Q: How does one small protein cover a surface where greasy side chains from strands and a helix lie among charged ones? The target is the Arm DNA-binding domain-containing protein from Alistipes indistinctus, and all mutations are in a 73-residue minibinder.

Target: MKSTFRILFLARWELKKKNGKVPLCARITIDGERVKFSLKSEVTAKIWDPKSGRATVQTKEALQLNRYLDSIKGQMICTIIASRKLTKS

Starting binder: MSPTERIRRAAEDPEQMGIFEPENRRMIRRLARRVRAGEPAERIEAVLRTRRGRAIYIPIMAWLEFGGFSNNQ

Computed backbone of the complex, before any changes:
């Protein structure tokens, strides 16, 4: 079975906090099925680029956040690969 | 860790359940009830092999494997 995977990081602007932070979530698409889940992380609204789904300034905060998002993507890919051994029909 | 154990643990962890949208939480709870009722693991796993089941199961597996999506890279 051919498996497809896509991920998009989203800021929940409607949930912006008084301190200027916006909660983050991920939307993954696996074989055409979408699931959205919280990352339990936040981003400063000013540094988030919703088009790219990343922080776009070159500050330490933004670089650390983007590394975390890359780690999440890697965690999902590793898990998808591992799951093929458990879910093969 | 078996798929049925992962489902049971997810349903018992409010922090893990809290990452999901309501309809996905309902599916996880339904599966966990079937696990607790003693349904054979093969029947639970068959649901997890569906497109919908796999899409929900992947974040559950990752959460448990990588410590709750903590910032630990």
């Amino acid at each position: 079975m051919k498996s497809t995977f896509r991920i998009l990081f989203l800021a929940r602007w409607e949930l912006k906090k008084k301190n200027g932070k916006v909660p983050l979530c991920a939307r993954i698409t696996i074989d055409g099925e979408r699931v959205k889940f919280s990352l339990k992380s936040e981003v400063t609204a000013k540094i988030w680029d919703p088009k790219s789904g990343r922080a776009t300034v070159q500050t330490k905060e933004a670089l650390q956040l983007n590394r975390y998002l890359d780690s999440i993507k890697g965690q999902m890919i590793c898990t998808i690969i591992a799951s093929r051994k458990l879910t093969k029909s | 860790m078996s798929p049925t154990e992962r489902i049971r643990r997810a349903a018992e962890d409010p922090e893990q359940m809290g990452i999901f949208e309501p309809e996905n939480r309902r599916m996880i709870r339904r599966l966990a009830r079937r696990v607790r009722a003693g349904e054979p693991a093969e029947r639970i796993e068959a649901v997890l092999r569906t497109r919908r089941g796999r899409a929900i199961y992947i974040p559950i597996m990752a959460w448990l494997e990588f410590g709750g999506f903590s910032n630990n890279q």

A: It has to fit the nonpolar patches without leaving buried polar groups unpaired. Every structure and change in binding described here comes from computation, not from measurement.

Q: With the start as the working design, what does R51K/W63Y/N71L do?

A: It gives a large predicted loss. Binder W63 rests against target K40, and binder N71 against target Y68, but neither replacement holds a steady contact. Binder F69 also loses its backbone hydrogen bond to target Y68. Position 51 only grazes the target either way.

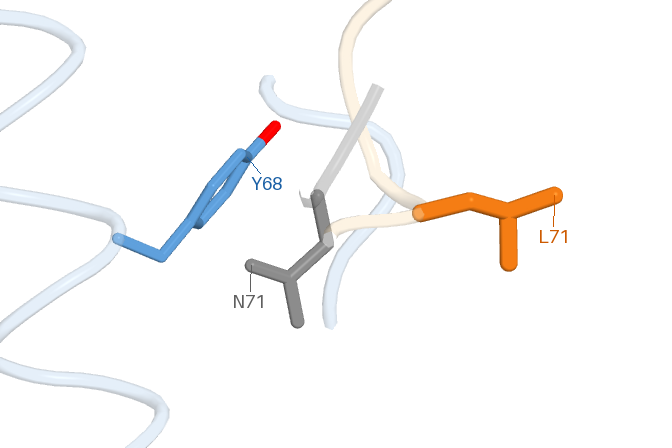
N71L beside target Y68, with the old side chain gray, the new one orange and target residues blue. In every panel, a dashed line is a polar contact in that particular model; some don't hold up in repeat predictions, and the text doesn't count them.

Q: And I19L/A55H/S70M?

A: That variant ranks far lower. Binder I19 originally lies against target F37 and S38, pairing backbones with the latter. The variant cannot be placed reliably on the target, so there are no new contacts to explain the result.

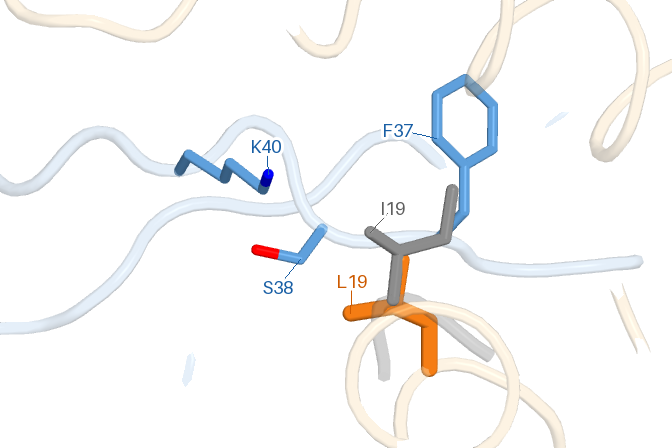
I19L with target F37, S38 and K40.

Q: What about A55L/P59I/M61R, all in helix 5?

A: It is predicted to bind more tightly and becomes the working design. Where alanine reaches only target E33, L55 spans target I28, I30, E33, R34 and V35. I59 keeps proline's contacts with target I28 and F37 and adds V35. R61 stays against target T79, as methionine does, and hydrogen-bonds to target S83 and the A82 backbone. Fuller coverage of the strands and polar anchoring on the helix plausibly both help, though their shares cannot be separated.

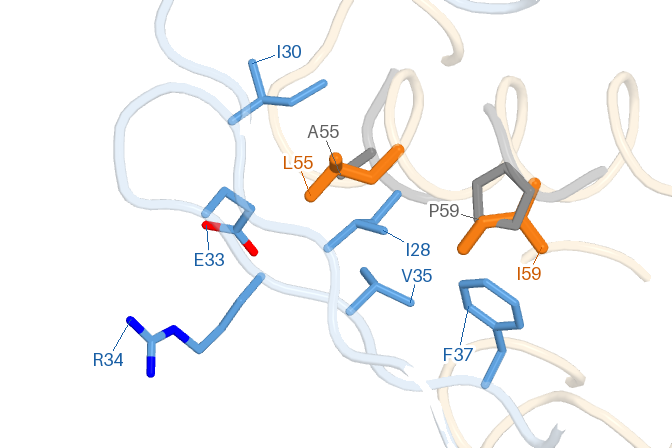
A55L and P59I with target I28, I30, E33, R34, V35 and F37.

Q: From there, how does L55A/I58L/R61I fare?

A: It is computed to be strongly unfavorable. Alanine at 55 retains only target V35, and isoleucine at 61 cannot make arginine's hydrogen bonds. L58 still meets target T79 and I80, so the visible damage lies mainly with the other mutations.

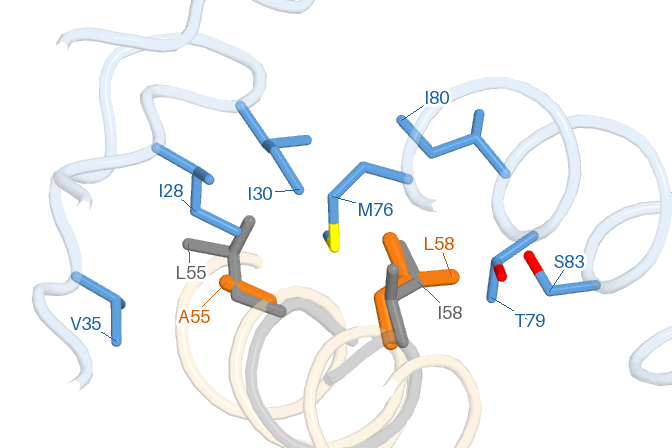
L55A and I58L with target I28, I30, V35, T79 and I80.

Q: What happens with R52D/R54S/A62R?

A: The predicted loss is large, and no dependable binding arrangement emerges. In the working design, binder R52 lies against target E33, and binder R54 forms a salt bridge with target D31. Removing positive charge beside these acids may hurt, as may crowding target T79 with arginine in place of alanine.

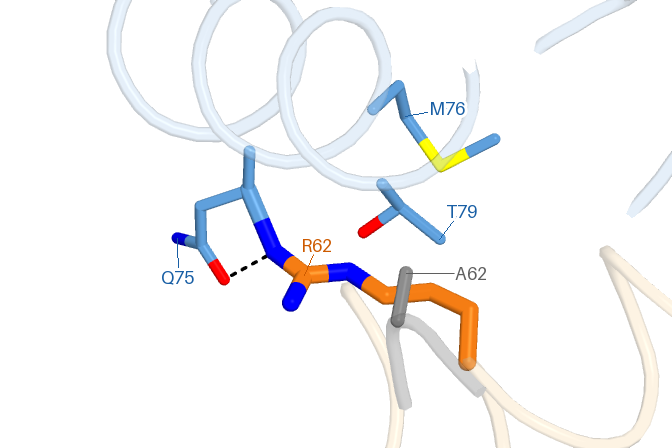
A62R with target Q75, M76 and T79.

Q: And P3L/L55A/R61A?

A: This ranks lower. Position 3 touches target L86 either way, but A55 keeps only target I30 and V35, while A61 gives up the hydrogen bonds and scarcely reaches target T79. Shortening these two side chains probably accounts for the drop.

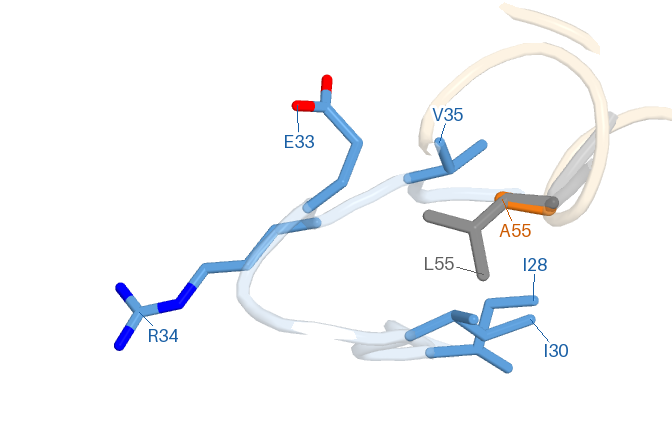
L55A with target I28, I30, E33, R34 and V35.

Q: How does R52V/A62F/E65R compare?

A: It is predicted to bind much more weakly. Alanine at 62 touches only target T79, whereas phenylalanine also reaches target I72, Q75 and M76. V52 still meets target E33, and position 65 stays marginal. Binder R54 and R61 lose their packing against target T87 and T79, respectively, so the ring may disturb how helix 5 sits, but the contacts give no clear explanation.

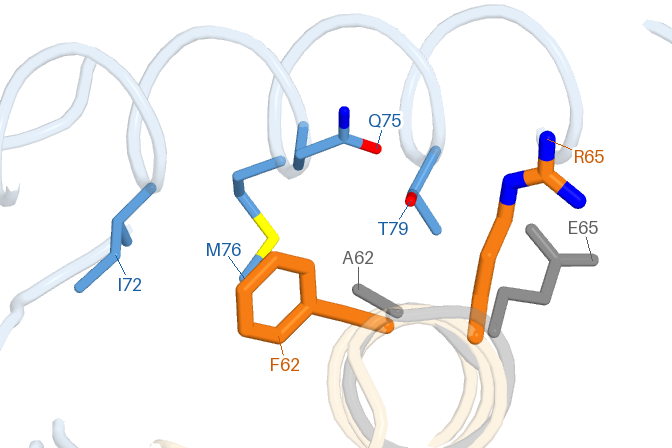
A62F and E65R with target I72, Q75, M76 and T79.

Q: What does N24D/M27L/S70N do?

A: It brings a predicted gain, and these mutations join the working design. In the binder's tail, serine at 70 only brushes target Y68, while asparagine hydrogen-bonds to target K40. Binder R52 also gains a hydrogen bond to the backbone of target R34. Positions 24 and 27, in helix 3, make little or no contact before or after, although they could contribute indirectly.

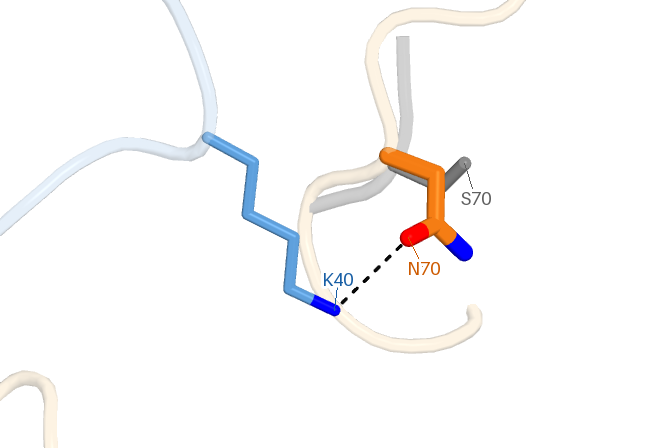
S70N with target K40.

Q: On that background, what about I19S/R61L/A62I?

A: The variant ranks far lower. Serine at 19 preserves the backbone bond to target S38 but loses the nonpolar contact with target F37. Leucine at 61 forfeits the bonds to target A82 and S83. I62 adds target M76, evidently without compensating.

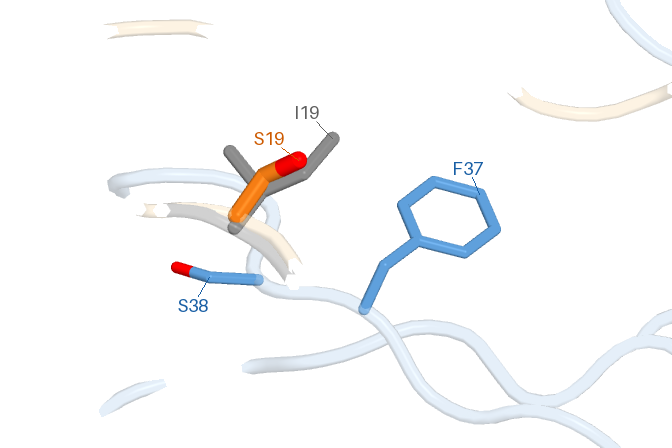
I19S with target F37 and S38.

Q: And Y57Q/I58R/F69P?

A: It is computed to be highly unfavorable, with no trustworthy placement on the target. All three original side chains cover nonpolar surface: Y57 at target L86, I58 at target T79 and I80, and F69 at target F37, I72 and M76. Polar groups and a small, rigid proline are presumably poor substitutes.

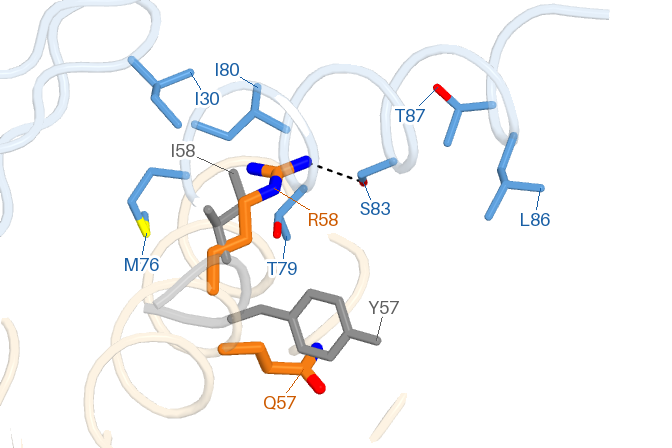
I58R and Y57Q with target I30, T79, I80, S83 and L86.

Q: What comes of R49E/R61I/G68N?

A: A large predicted loss follows. Position 49 lets go of target L86, I61 keeps only target T79, and the backbone hydrogen bond from position 68 to target K40 disappears. Glycine may permit a loop shape that asparagine adopts less readily.

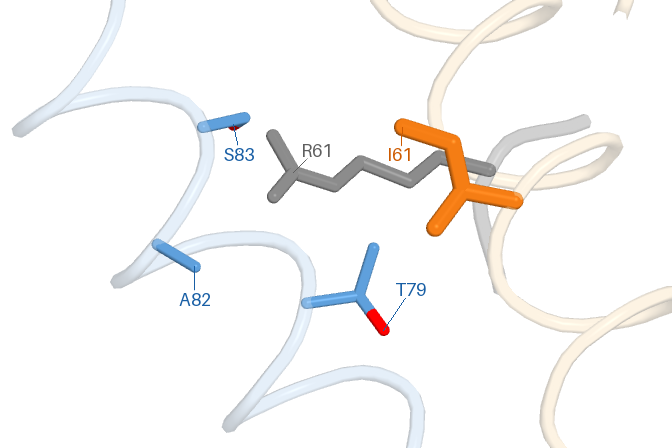
R61I with target T79, A82 and S83.

Q: How about R52Y/L55I/F69I?

A: It is predicted to bind far more weakly, and the binder shifts position. Tyrosine at 52 loses arginine's salt bridge to target E33 and its bond to the target R34 backbone. I55 retains only target I30, and I69 only target I72. Both remain hydrophobic, which suggests that shape and reach matter too.

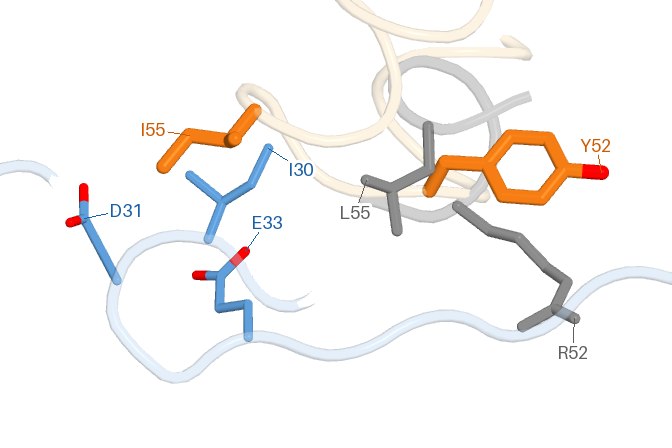
L55I and R52Y with target I30, D31 and E33, the old binder overlaid on the new pose.

Q: What is the result of E15N/I59L/W63V?

A: It ranks much lower. Binder E15 forms a salt bridge with target K40 and binder W63 leans on the same lysine, and both interactions vanish. Leucine at 59 trades target I28 for M76. Poorer engagement of the lysine is a plausible cause, though not an isolated one.

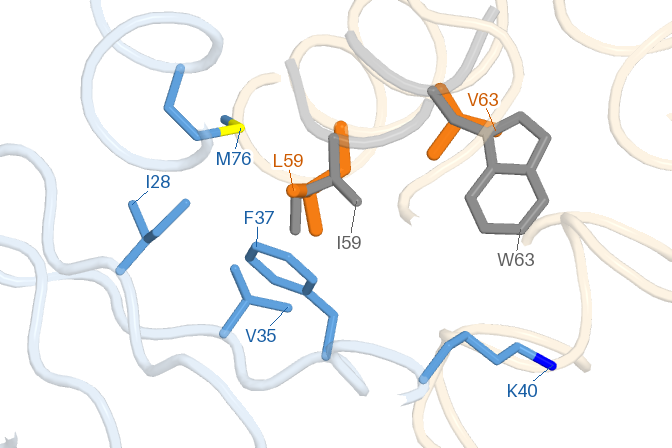
I59L and W63V with target I28, V35, F37, K40 and M76.

Q: And R49V/R52L/N70L?

A: This is a large predicted loss, with the binder settling differently. None of the replacements keeps a steady contact, whereas R49 meets target L86, R52 bonds to target E33 and R34, and N70 bonds to target K40. Nonpolar side chains cannot reproduce those polar links.

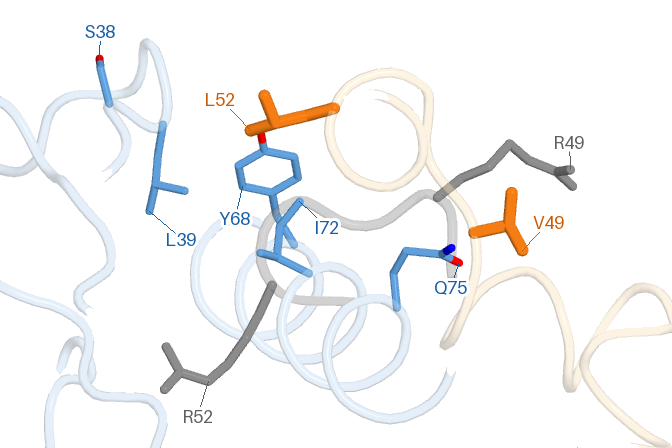
R52L and R49V with target S38, L39, Y68, I72 and Q75, the old binder overlaid on the new pose.

Q: What does R49M/I58F/I59L give?

A: It is computed to be very unfavorable. F58 adds target I28, I30 and M76 to isoleucine's partners, and position 59 keeps the same neighbors. However, binder positions 3 and 49 leave target L86, and binder E15 and I19 lose packing against target K40 and S38, respectively. A bulky central ring may loosen the edges of the interface.

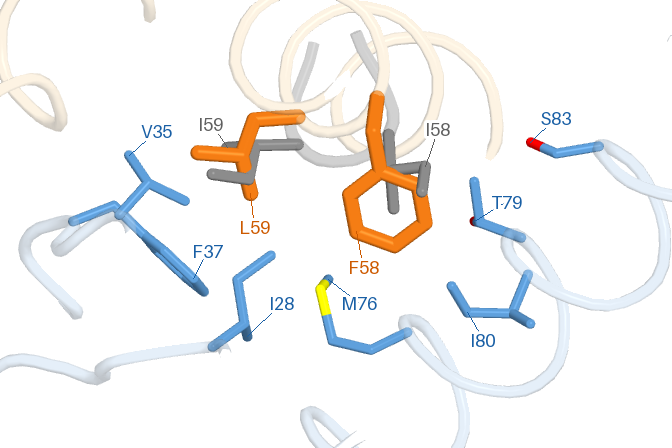
I58F and I59L with target I28, V35, F37, M76, T79 and I80.

Q: How does E15K/R61G/F69L fare?

A: It ranks far lower, and the binder moves on the target. K15 replaces the acidic partner of target K40 with a like charge. Glycine removes the contacts at 61 and may destabilize the helix. L69 only skims target S38 and Y68, where phenylalanine nestles among target F37, I72 and M76.

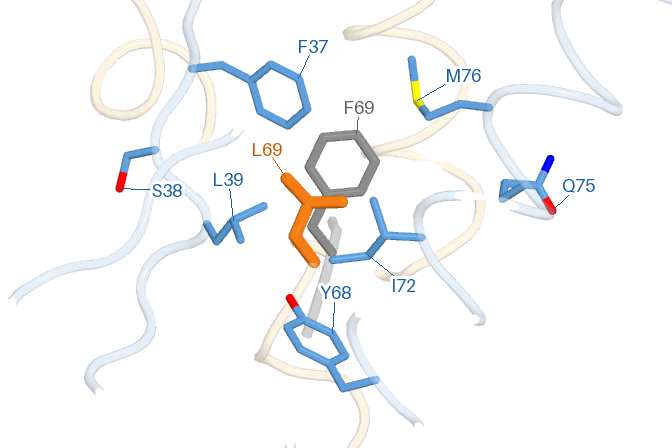
F69L with target F37, S38, Y68, I72 and M76.

Q: Which design is best overall?

A: The one carrying A55L/P59I/M61R and N24D/M27L/S70N. It ranks far higher than the start, and its interface is predicted with confidence.

Final binder: MSPTERIRRAAEDPEQMGIFEPEDRRLIRRLARRVRAGEPAERIEAVLRTRRGRLIYIIIRAWLEFGGFNNNQ

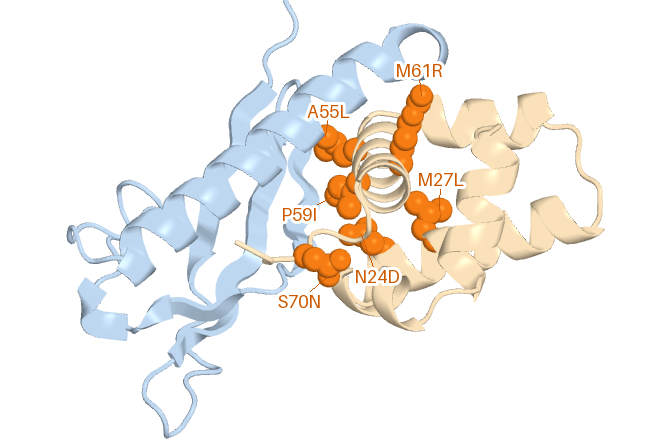
The final complex, with the target pale blue, the binder pale orange and side chains that differ from the start as orange spheres.

Q: So what does this target want from a binder?

A: Mutations come in groups here, so preferences at single positions are inferences. The predictions favor a fitted nonpolar core: binder L55 and I59 on the target's strands, I58 and a small A62 against its helix, and binder I19 and aromatic F69 at target F37.

Around that core, they favor matched polar partners. Binder R52 and R54 face target E33 and D31, binder R61 bonds to target A82 and S83, and binder E15, W63, G68 and N70 surround target K40.

They argue against trimming positions 55 and 61, enlarging 58 or 62, removing the ring at 69, and replacing polar anchors with greasy side chains. A bigger side chain can touch more of the target while the design as a whole is predicted to bind more weakly.